Student: The target is a phosphoglycerate mutase family protein from Cuscuta: MGGRNEKQLYQNVIVMRHGPRLDNFNTKWPETADRPWNPPLYDGAEYKNLYSDTAKKIREEVGAPIHRVIVSPFLRCLQTASRTIEALSSQQLLSSSTAAAAAHFSPPQIKVSVEYGLAEMMNQKAIWVPPQDGDFKFVLAECQDHLPSKTLCDNTIYEKLPKWGETKDTARDRYNHVVRTLADKYPCENLLLVTHAEGVVALSHIFMNGARVRADYCGYVHLRRPIKDGVSSFFSGPIIDLMLHGQSGITLREK

The starting design is a 92-residue minibinder: MLSFDEFYDEFEEAFKEFFGSNPTDFREALKEFFDKYKDHFKKFVKNLSSTEIGFILYRLMKFIIKYFDDNGIDFDDDDEDELFDALQAALQ

Predicted complex (target, then binder):
Amino acid sequence: MGGRNEKQLYQNVIVMRHGPRLDNFNTKWPETADRPWNPPLYDGAEYKNLYSDTAKKIREEVGAPIHRVIVSPFLRCLQTASRTIEALSSQQLLSSSTAAAAAHFSPPQIKVSVEYGLAEMMNQKAIWVPPQDGDFKFVLAECQDHLPSKTLCDNTIYEKLPKWGETKDTARDRYNHVVRTLADKYPCENLLLVTHAEGVVALSHIFMNGARVRADYCGYVHLRRPIKDGVSSFFSGPIIDLMLHGQSGITLREK
Amino acid sequence: MLSFDEFYDEFEEAFKEFFGSNPTDFREALKEFFDKYKDHFKKFVKNLSSTEIGFILYRLMKFIIKYFDDNGIDFDDDDEDELFDALQAALQ
């Protein structure tokens, strides 16, 4: 299909839960951890292909490169983002239209940034062992050490963690605001947002007609909106809302 | 005074004995179990920090969820929230 018959372009926004957390497989780990709220990923053999398989699903469903990954400061999210960026980068060199693309140029490197607004829901049901003094001890430079340094970018909407004491409703409002603001900030880029189960659940509720869901490790919702005149959609016309396009690792729950 | 390991061992043994006959209404059975043992919980946690109580919550949540999963009862998020509220109340 050439010439005047162009495919409709979309901004794609993937909102994804982190991979398996170590403390779900080693329940004594929190008792000796310096930061029990911040477990790393579990590296069991049953999950060895999780990130490459998820990246493949995302690329096939989106049908275009992912340009930017934006990630929660929690260690499990940083590690998930790093592994997913690696998988996406290798797969984007091999993706559709590859004969022409491979012959002339490779896609740009995936940009990455930390976003505190993608943090876990700030209450004890989401974080069973919070810091006693209220200080989660996130240091941006330490978070960034887990990410590819060459493609680190300035962020962001939240300069620090949201305040403790969120409800499901106020956390949902935060996730909704952050996702939409990031989409508007990068209107011509396909985004992967790496966050927590509550973030994916909140966005599923919003975009799936109030559905109650469970998100598996690396489960995601895929949102998108048409791009009109590329960058000009932000300035030259009515704001087009994101719409649900797909999901993976999401189970609808009966009432 | 019990150590944490001794407390966990006592809890797990009491729990397994109480639920060993596979109750027909596990929510009512959980309520009955927590009511039966609430004074024991209060005694053990009386002088613990909020962080230490958090470790107990964590360990007991994981144990109970795994116990029922091994017996064919899968906890969804609402089941976990209800369990958390019940356990937190028992530890006050």
């Amino acid at each position: 299909m050439g010439g005047r018959n162009e495919k409709q372009l979309y901004q794609n926004v993937i909102v994804m839960r982190h991979g398996p957390r170590l403390d779900n497989f080693n329940t004594k780990w929190p008792e000796t951890a310096d930061r029990p709220w911040n477990p790393p990923l579990y590296d069991g053999a049953e999950y060895k292909n999780l990130y490459s398989d998820t990246a493949k699903k995302i690329r096939e469903e989106v049908g275009a490169p992912i340009h930017r990954v934006i990630v929660s400061p929690f260690l499990r999210c940083l590690q998930t983002a790093s592994r997913t960026i690696e998988a996406l980068s290798s797969q984007q060199l091999l993706s559709s239209s590859t004969a022409a693309a491979a012959a002339h140029f490779s896609p740009p490197q995936i940009k990455v940034s930390v976003e505190y607004g993608l943090a876990e829901m700030m209450n004890q049901k989401a974080i069973w062992v919070p810091p006693q003094d209220g200080d989660f001890k996130f240091v941006l430079a330490e978070c960034q050490d887990h990410l590819p340094s060459k493609t680190l970018c300035d962020n962001t909407i939240y300069e620090k963690l949201p305040k403790w004491g969120e409800t499901k409703d106020t956390a949902r409002d935060r996730y909704n605001h952050v996702v939409r603001t990031l989409a508007d900030k990068y209107p011509c880029e396909n985004l992967l947002l790496v966050t927590h189960a509550e973030g994916v659940v909140a966005l599923s509720h919003i975009f799936m007609n109030g559905a109650r869901v469970r998100a598996d490790y690396c489960g995601y919702v895929h949102l998108r909106r048409p791009i009109k005149d590329g960058v000009s959609s932000f300035f030259s016309g009515p704001i087009i809302d994101l719409m649900l396009h797909g999901q993976s690792g999401i189970t609808l729950r009966e009432k | 005074m019990l150590s944490f390991d001794e407390f966990y061992d006592e809890f797990e043994e009491a729990f397994k004995e109480f639920f060993g006959s596979n109750p027909t209404d596990f929510r009512e059975a959980l309520k009955e179990f927590f009511d039966k043992y609430k004074d024991h919980f209060k005694k053990f946690v009386k002088n613990l920090s909020s962080t230490e109580i958090g470790f107990i919550l964590y360990r007991l949540m994981k144990f109970i969820i795994k116990y029922f999963d091994d017996n064919g009862i899968d906890f969804d998020d609402d089941d976990e929230d209800e369990l958390f509220d019940a356990l937190q109340a028992a530890l006050q």

How does it sit on the target?

Tutor: The structures and binding changes here are all computer predictions, not laboratory measurements. On binder helix 3, Phe55 rests against target Pro30, Glu31, Pro36 and Val129, while Tyr58, Met61 and Lys62 gather around target Trp128. Helix 4 adds Phe84 to that cluster, and its Asp78, Asp81 and Asp85 form salt bridges with target Arg212, Lys168 and Lys125, respectively. This design is the template until a variant outranks it.

Student: What does Y58F+R59I do?

Tutor: It ranks worse. In the template, binder Tyr58 hydrogen-bonds to target Asp23, and binder Arg59 pairs with target Glu31. The mutations remove the hydroxyl and the positive charge. Either loss could matter, but the variant cannot be placed reliably, so its contacts are unknown.

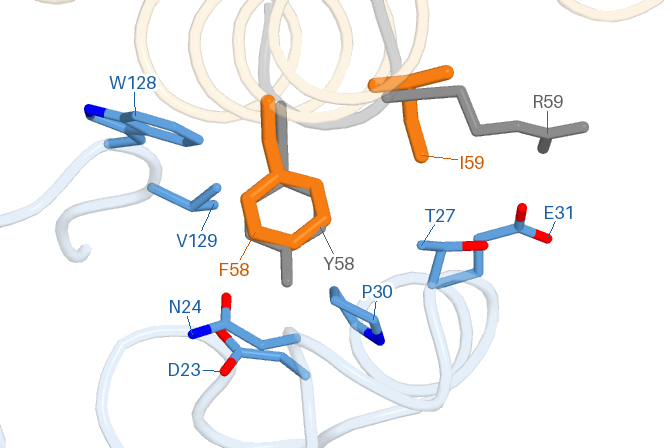
Y58F+R59I near target Asp23, Glu31 and Trp128, with old side chains gray, new ones orange and target residues blue. In every panel, a dashed line is a polar contact in that particular model; the text goes by what most predictions agree on, which may be fewer bonds.

Student: And F84T, on helix 4?

Tutor: The predicted effect is negative. Binder Phe84 lies against target Gln124, Lys125 and Trp128. Threonine's placement is uncertain, but its short, branched side chain probably cannot cover that surface.

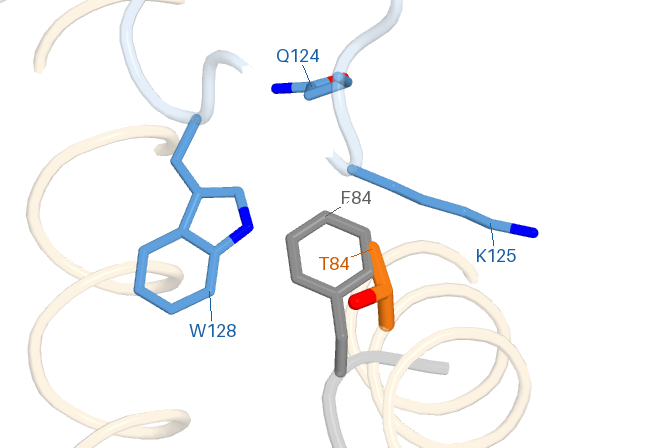
F84T beside target Gln124, Lys125 and Trp128.

Student: What about F55K?

Tutor: That variant is predicted to bind more weakly. It has no dependable bound arrangement, but a charged lysine seems a poor substitute for a ring lying on the target's nonpolar Pro30, Pro36 and Val129.

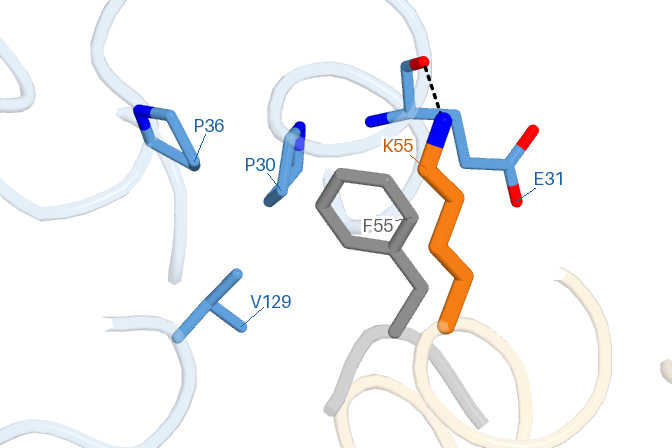
F55K with target Pro30, Glu31, Pro36 and Val129.

Student: How does D76Q+F84S fare?

Tutor: It ranks far worse. Binder Asp76, in the loop before helix 4, lies against target Arg253, and the variant's contacts are unresolved. Serine presumably gives up the packing at binder position 84, as threonine would, though neutralizing Asp76 may contribute.

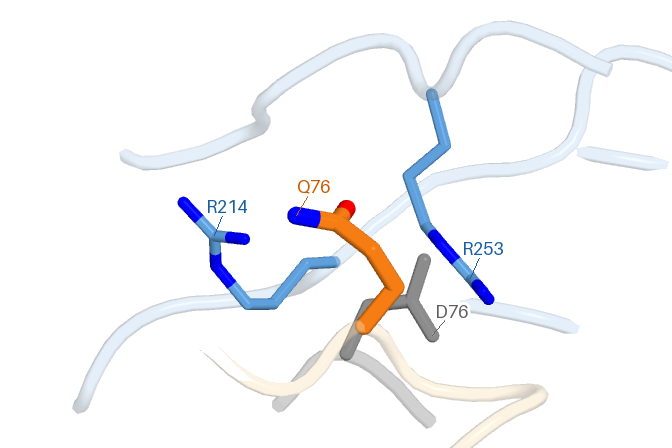
D76Q near target Arg214 and Arg253, with the variant overlaid on the template's pose.

Student: What happens with M61L, on helix 3?

Tutor: Predicted binding is weaker, so the starting design remains the template. Binder Met61 leans on target Trp128. Leucine is also hydrophobic, but shorter and branched, and may fit that ring less well. There is no trustworthy pose to confirm this.

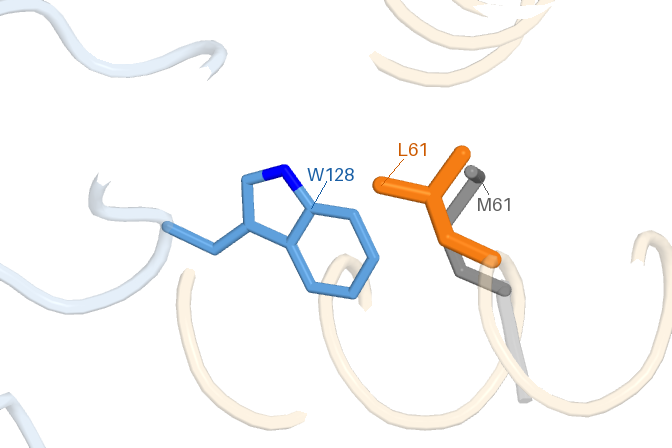
M61L next to target Trp128.

Student: And D77Q, at the start of helix 4?

Tutor: It ranks better and becomes the template. Binder Asp77 only grazes target Val213 and Arg253, whereas glutamine settles against target Ala197, Glu198 and Val201. Extra reach, without a negative charge beside Glu198, probably helps. Elsewhere, binder Asp76 gains contact with target Arg214, while binder Tyr58 loses its contacts with target Thr27 and the Asp23 backbone.

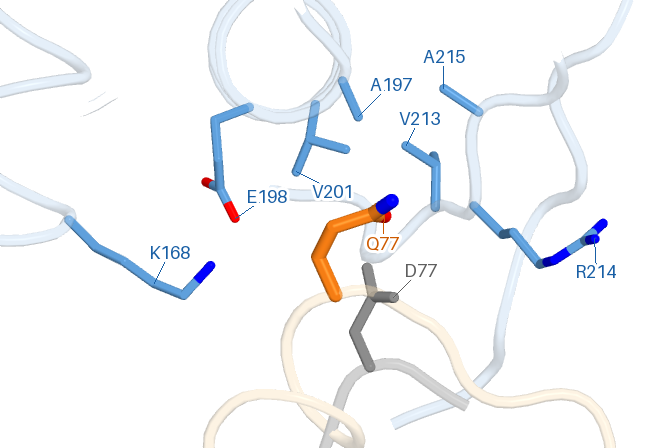
D77Q among target Ala197, Glu198, Val201 and Val213.

Student: What comes of R27K+F55I+D79L+D81E?

Tutor: The predicted effect is strongly negative. In the template, binder Arg27 sits near the like-charged target Arg212, binder Asp79 pairs with target Arg212 and Arg253, and binder Asp81 pairs with target Lys168. Losing Asp79's charge or the binder's Phe55 ring could be costly, but with simultaneous mutations and no reliable placement, none can be singled out.

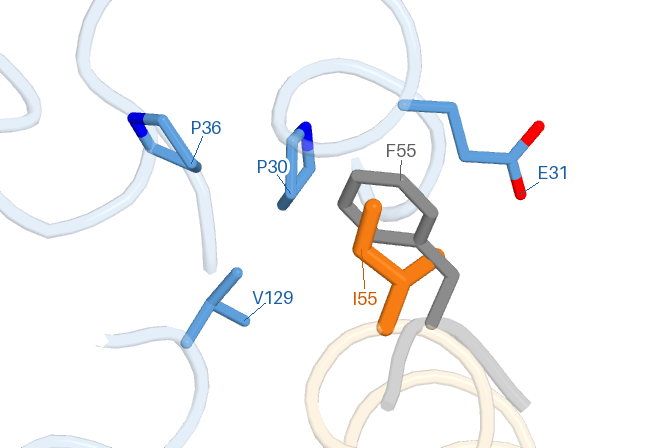
F55I with target Pro30, Glu31, Pro36 and Val129.

Student: What does Y58H do?

Tutor: This variant is predicted to bind more tightly, and it is the new template. Histidine keeps the hydrogen bond to target Asp23 and the packing against Pro30 and Trp128, while trading target Val129 for Thr27. Binder Tyr8 also gains a hydrogen bond to target Glu31. A smaller ring that can still hydrogen-bond may suit this partly polar site.

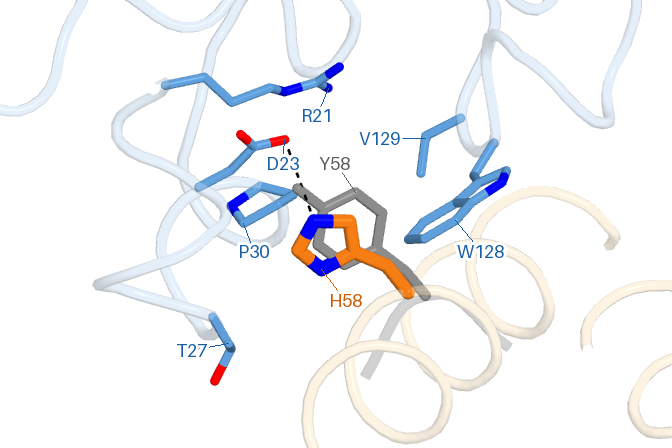
Y58H beside target Asp23, Thr27, Pro30 and Trp128.

Student: How about Q77V?

Tutor: It ranks worse. Binder Gln77 now contacts target Ala197 and Val201, whereas valine meets Glu198 and Val201. Binder His58 also loses touch with target Thr27. Glutamine's length and polar tip may fit better here, so it stays.

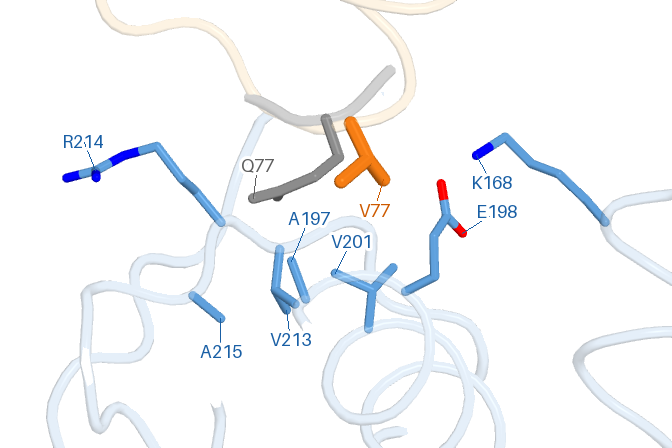
Q77V near target Ala197, Glu198 and Val201.

Student: And R59T, on helix 3?

Tutor: It is predicted to bind much more weakly. Binder Arg59 lies along target Thr27 and Lys28, despite sharing the lysine's charge, while threonine hardly reaches Thr27. The hydrogen bond from binder Tyr8 to target Glu31 disappears too, as does binder His58's contact with Thr27. Arginine's reach seems to outweigh the repulsion.

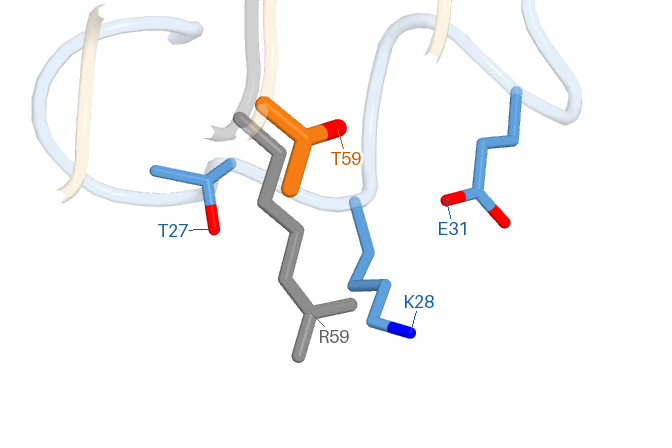
R59T with target Thr27, Lys28 and Glu31.

Student: What is the effect of F75L+Q77H?

Tutor: The pair ranks far worse. Binder loop position 75 has only glancing contact with the target either way. At binder position 77, histidine gives up the packing on target Ala197 and Val201 and merely brushes Lys168 and Glu198. Binder Asp76 and Asp79 also lose contacts with target Arg214 and Arg253, respectively. Q77H looks the likelier cause, though it is not isolated.

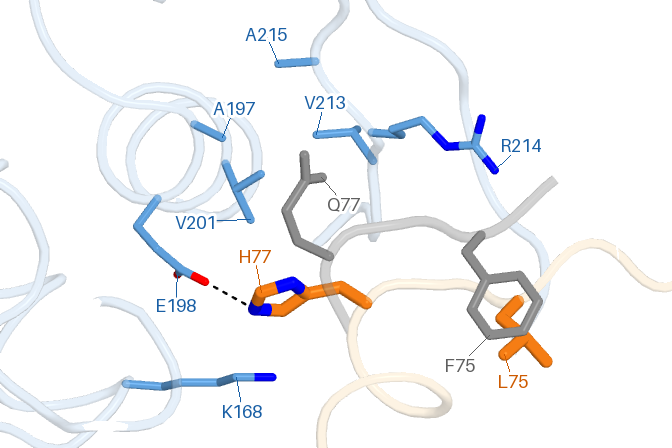
F75L+Q77H with target Lys168, Ala197, Glu198, Val201 and Arg214.

Student: And D74E+Q88L?

Tutor: The predicted effect is positive, and both mutations enter the template. Binder Glu74, like the aspartate, forms a salt bridge with target Arg214 and uses its backbone to hydrogen-bond to target Arg253. Binder Leu88, like the glutamine, only skims target Gln124. These contacts do not explain the gain, although binder Gln77 acquires a hydrogen bond to the backbone of target Ala215.

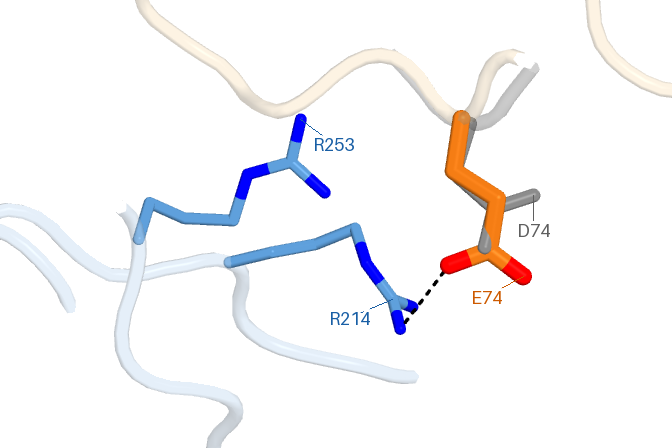
D74E beside target Arg214 and Arg253.

Student: What about K62V?

Tutor: It ranks better and is carried forward. Valine keeps lysine's packing on target Asn24 and Thr27, but loses the hydrogen bond to Asn24 and the contact with target Trp128. Binder His58 and Arg59 shed some packing as well, so the contacts leave the improvement unexplained.

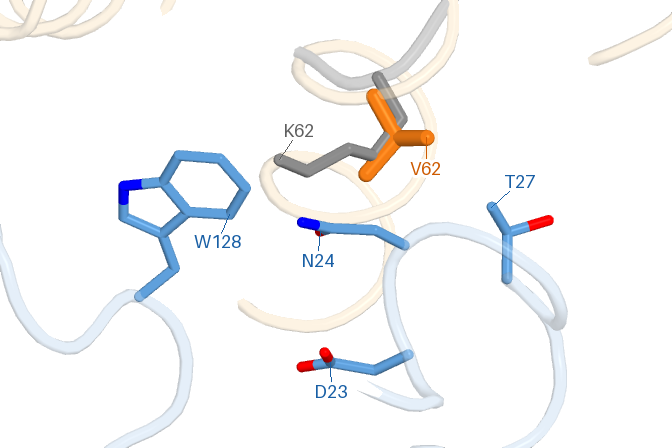
K62V near target Asn24, Thr27 and Trp128.

Student: How does R27M+D81Q+F84M+D85E fare?

Tutor: It is predicted to bind more tightly and becomes the template. Binder Met27, on helix 2, makes no lasting contact but removes a positive charge near target Arg212. Binder Gln81 replaces a salt bridge to target Lys168, and a likely repulsion from Glu198, with hydrogen bonds to both, and it also reaches target Met121.

Binder Met84 still covers target Lys125 and Trp128, leaving Gln124 to binder Leu88, while binder position 85 loses its salt bridge to Lys125. Relief of charge repulsion is a plausible explanation, but no single mutation can take the credit.

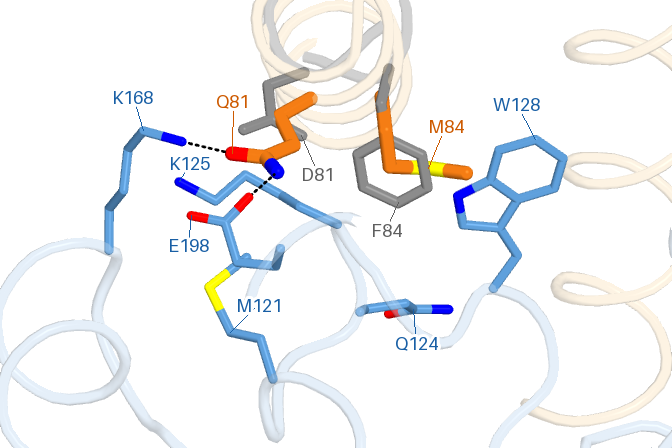
D81Q+F84M among target Met121, Lys125, Trp128, Lys168 and Glu198.

Student: Which design is best overall?

Tutor: That last variant, which ranks far better than the start and has a confidently predicted interface. It carries R27M+Y58H+K62V+D74E+D77Q+D81Q+F84M+D85E+Q88L.

Its sequence is: MLSFDEFYDEFEEAFKEFFGSNPTDFMEALKEFFDKYKDHFKKFVKNLSSTEIGFILHRLMVFIIKYFDDNGIEFDQDDEQELMEALLAALQ

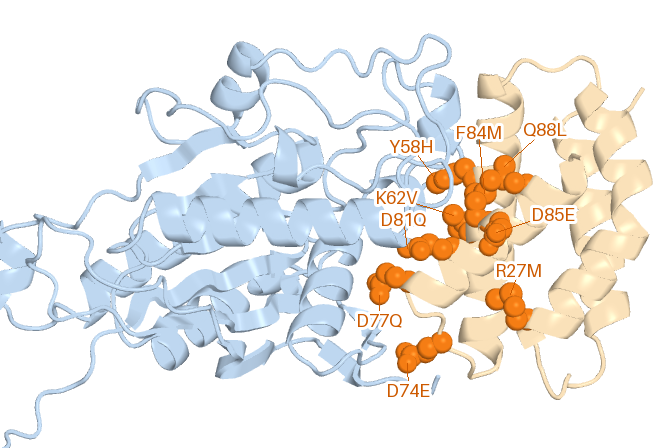
The whole final complex, with the target pale blue, the binder pale orange and side chains that differ from the start as orange spheres.

Student: So what does this target want from a binder?

Tutor: On binder helix 3, the predictions favor Phe55 against the target's prolines, a hydrogen-bonding histidine at 58 facing target Asp23, and a long arginine at 59, while valine suffices at 62. Target Trp128 seems to prefer long or bulky nonpolar partners: methionine at binder position 61, and methionine or phenylalanine at 84.

In the binder's loop and helix 4, the predictions favor acids at 74, 76, 78 and 79, facing target Lys168, Arg212 and Arg214, but neutral glutamines at 77 and 81, near target Glu198. They argue against lysine at binder position 55, threonine at 59, leucine at 61, aspartate or valine at 77, and small polar side chains at 84.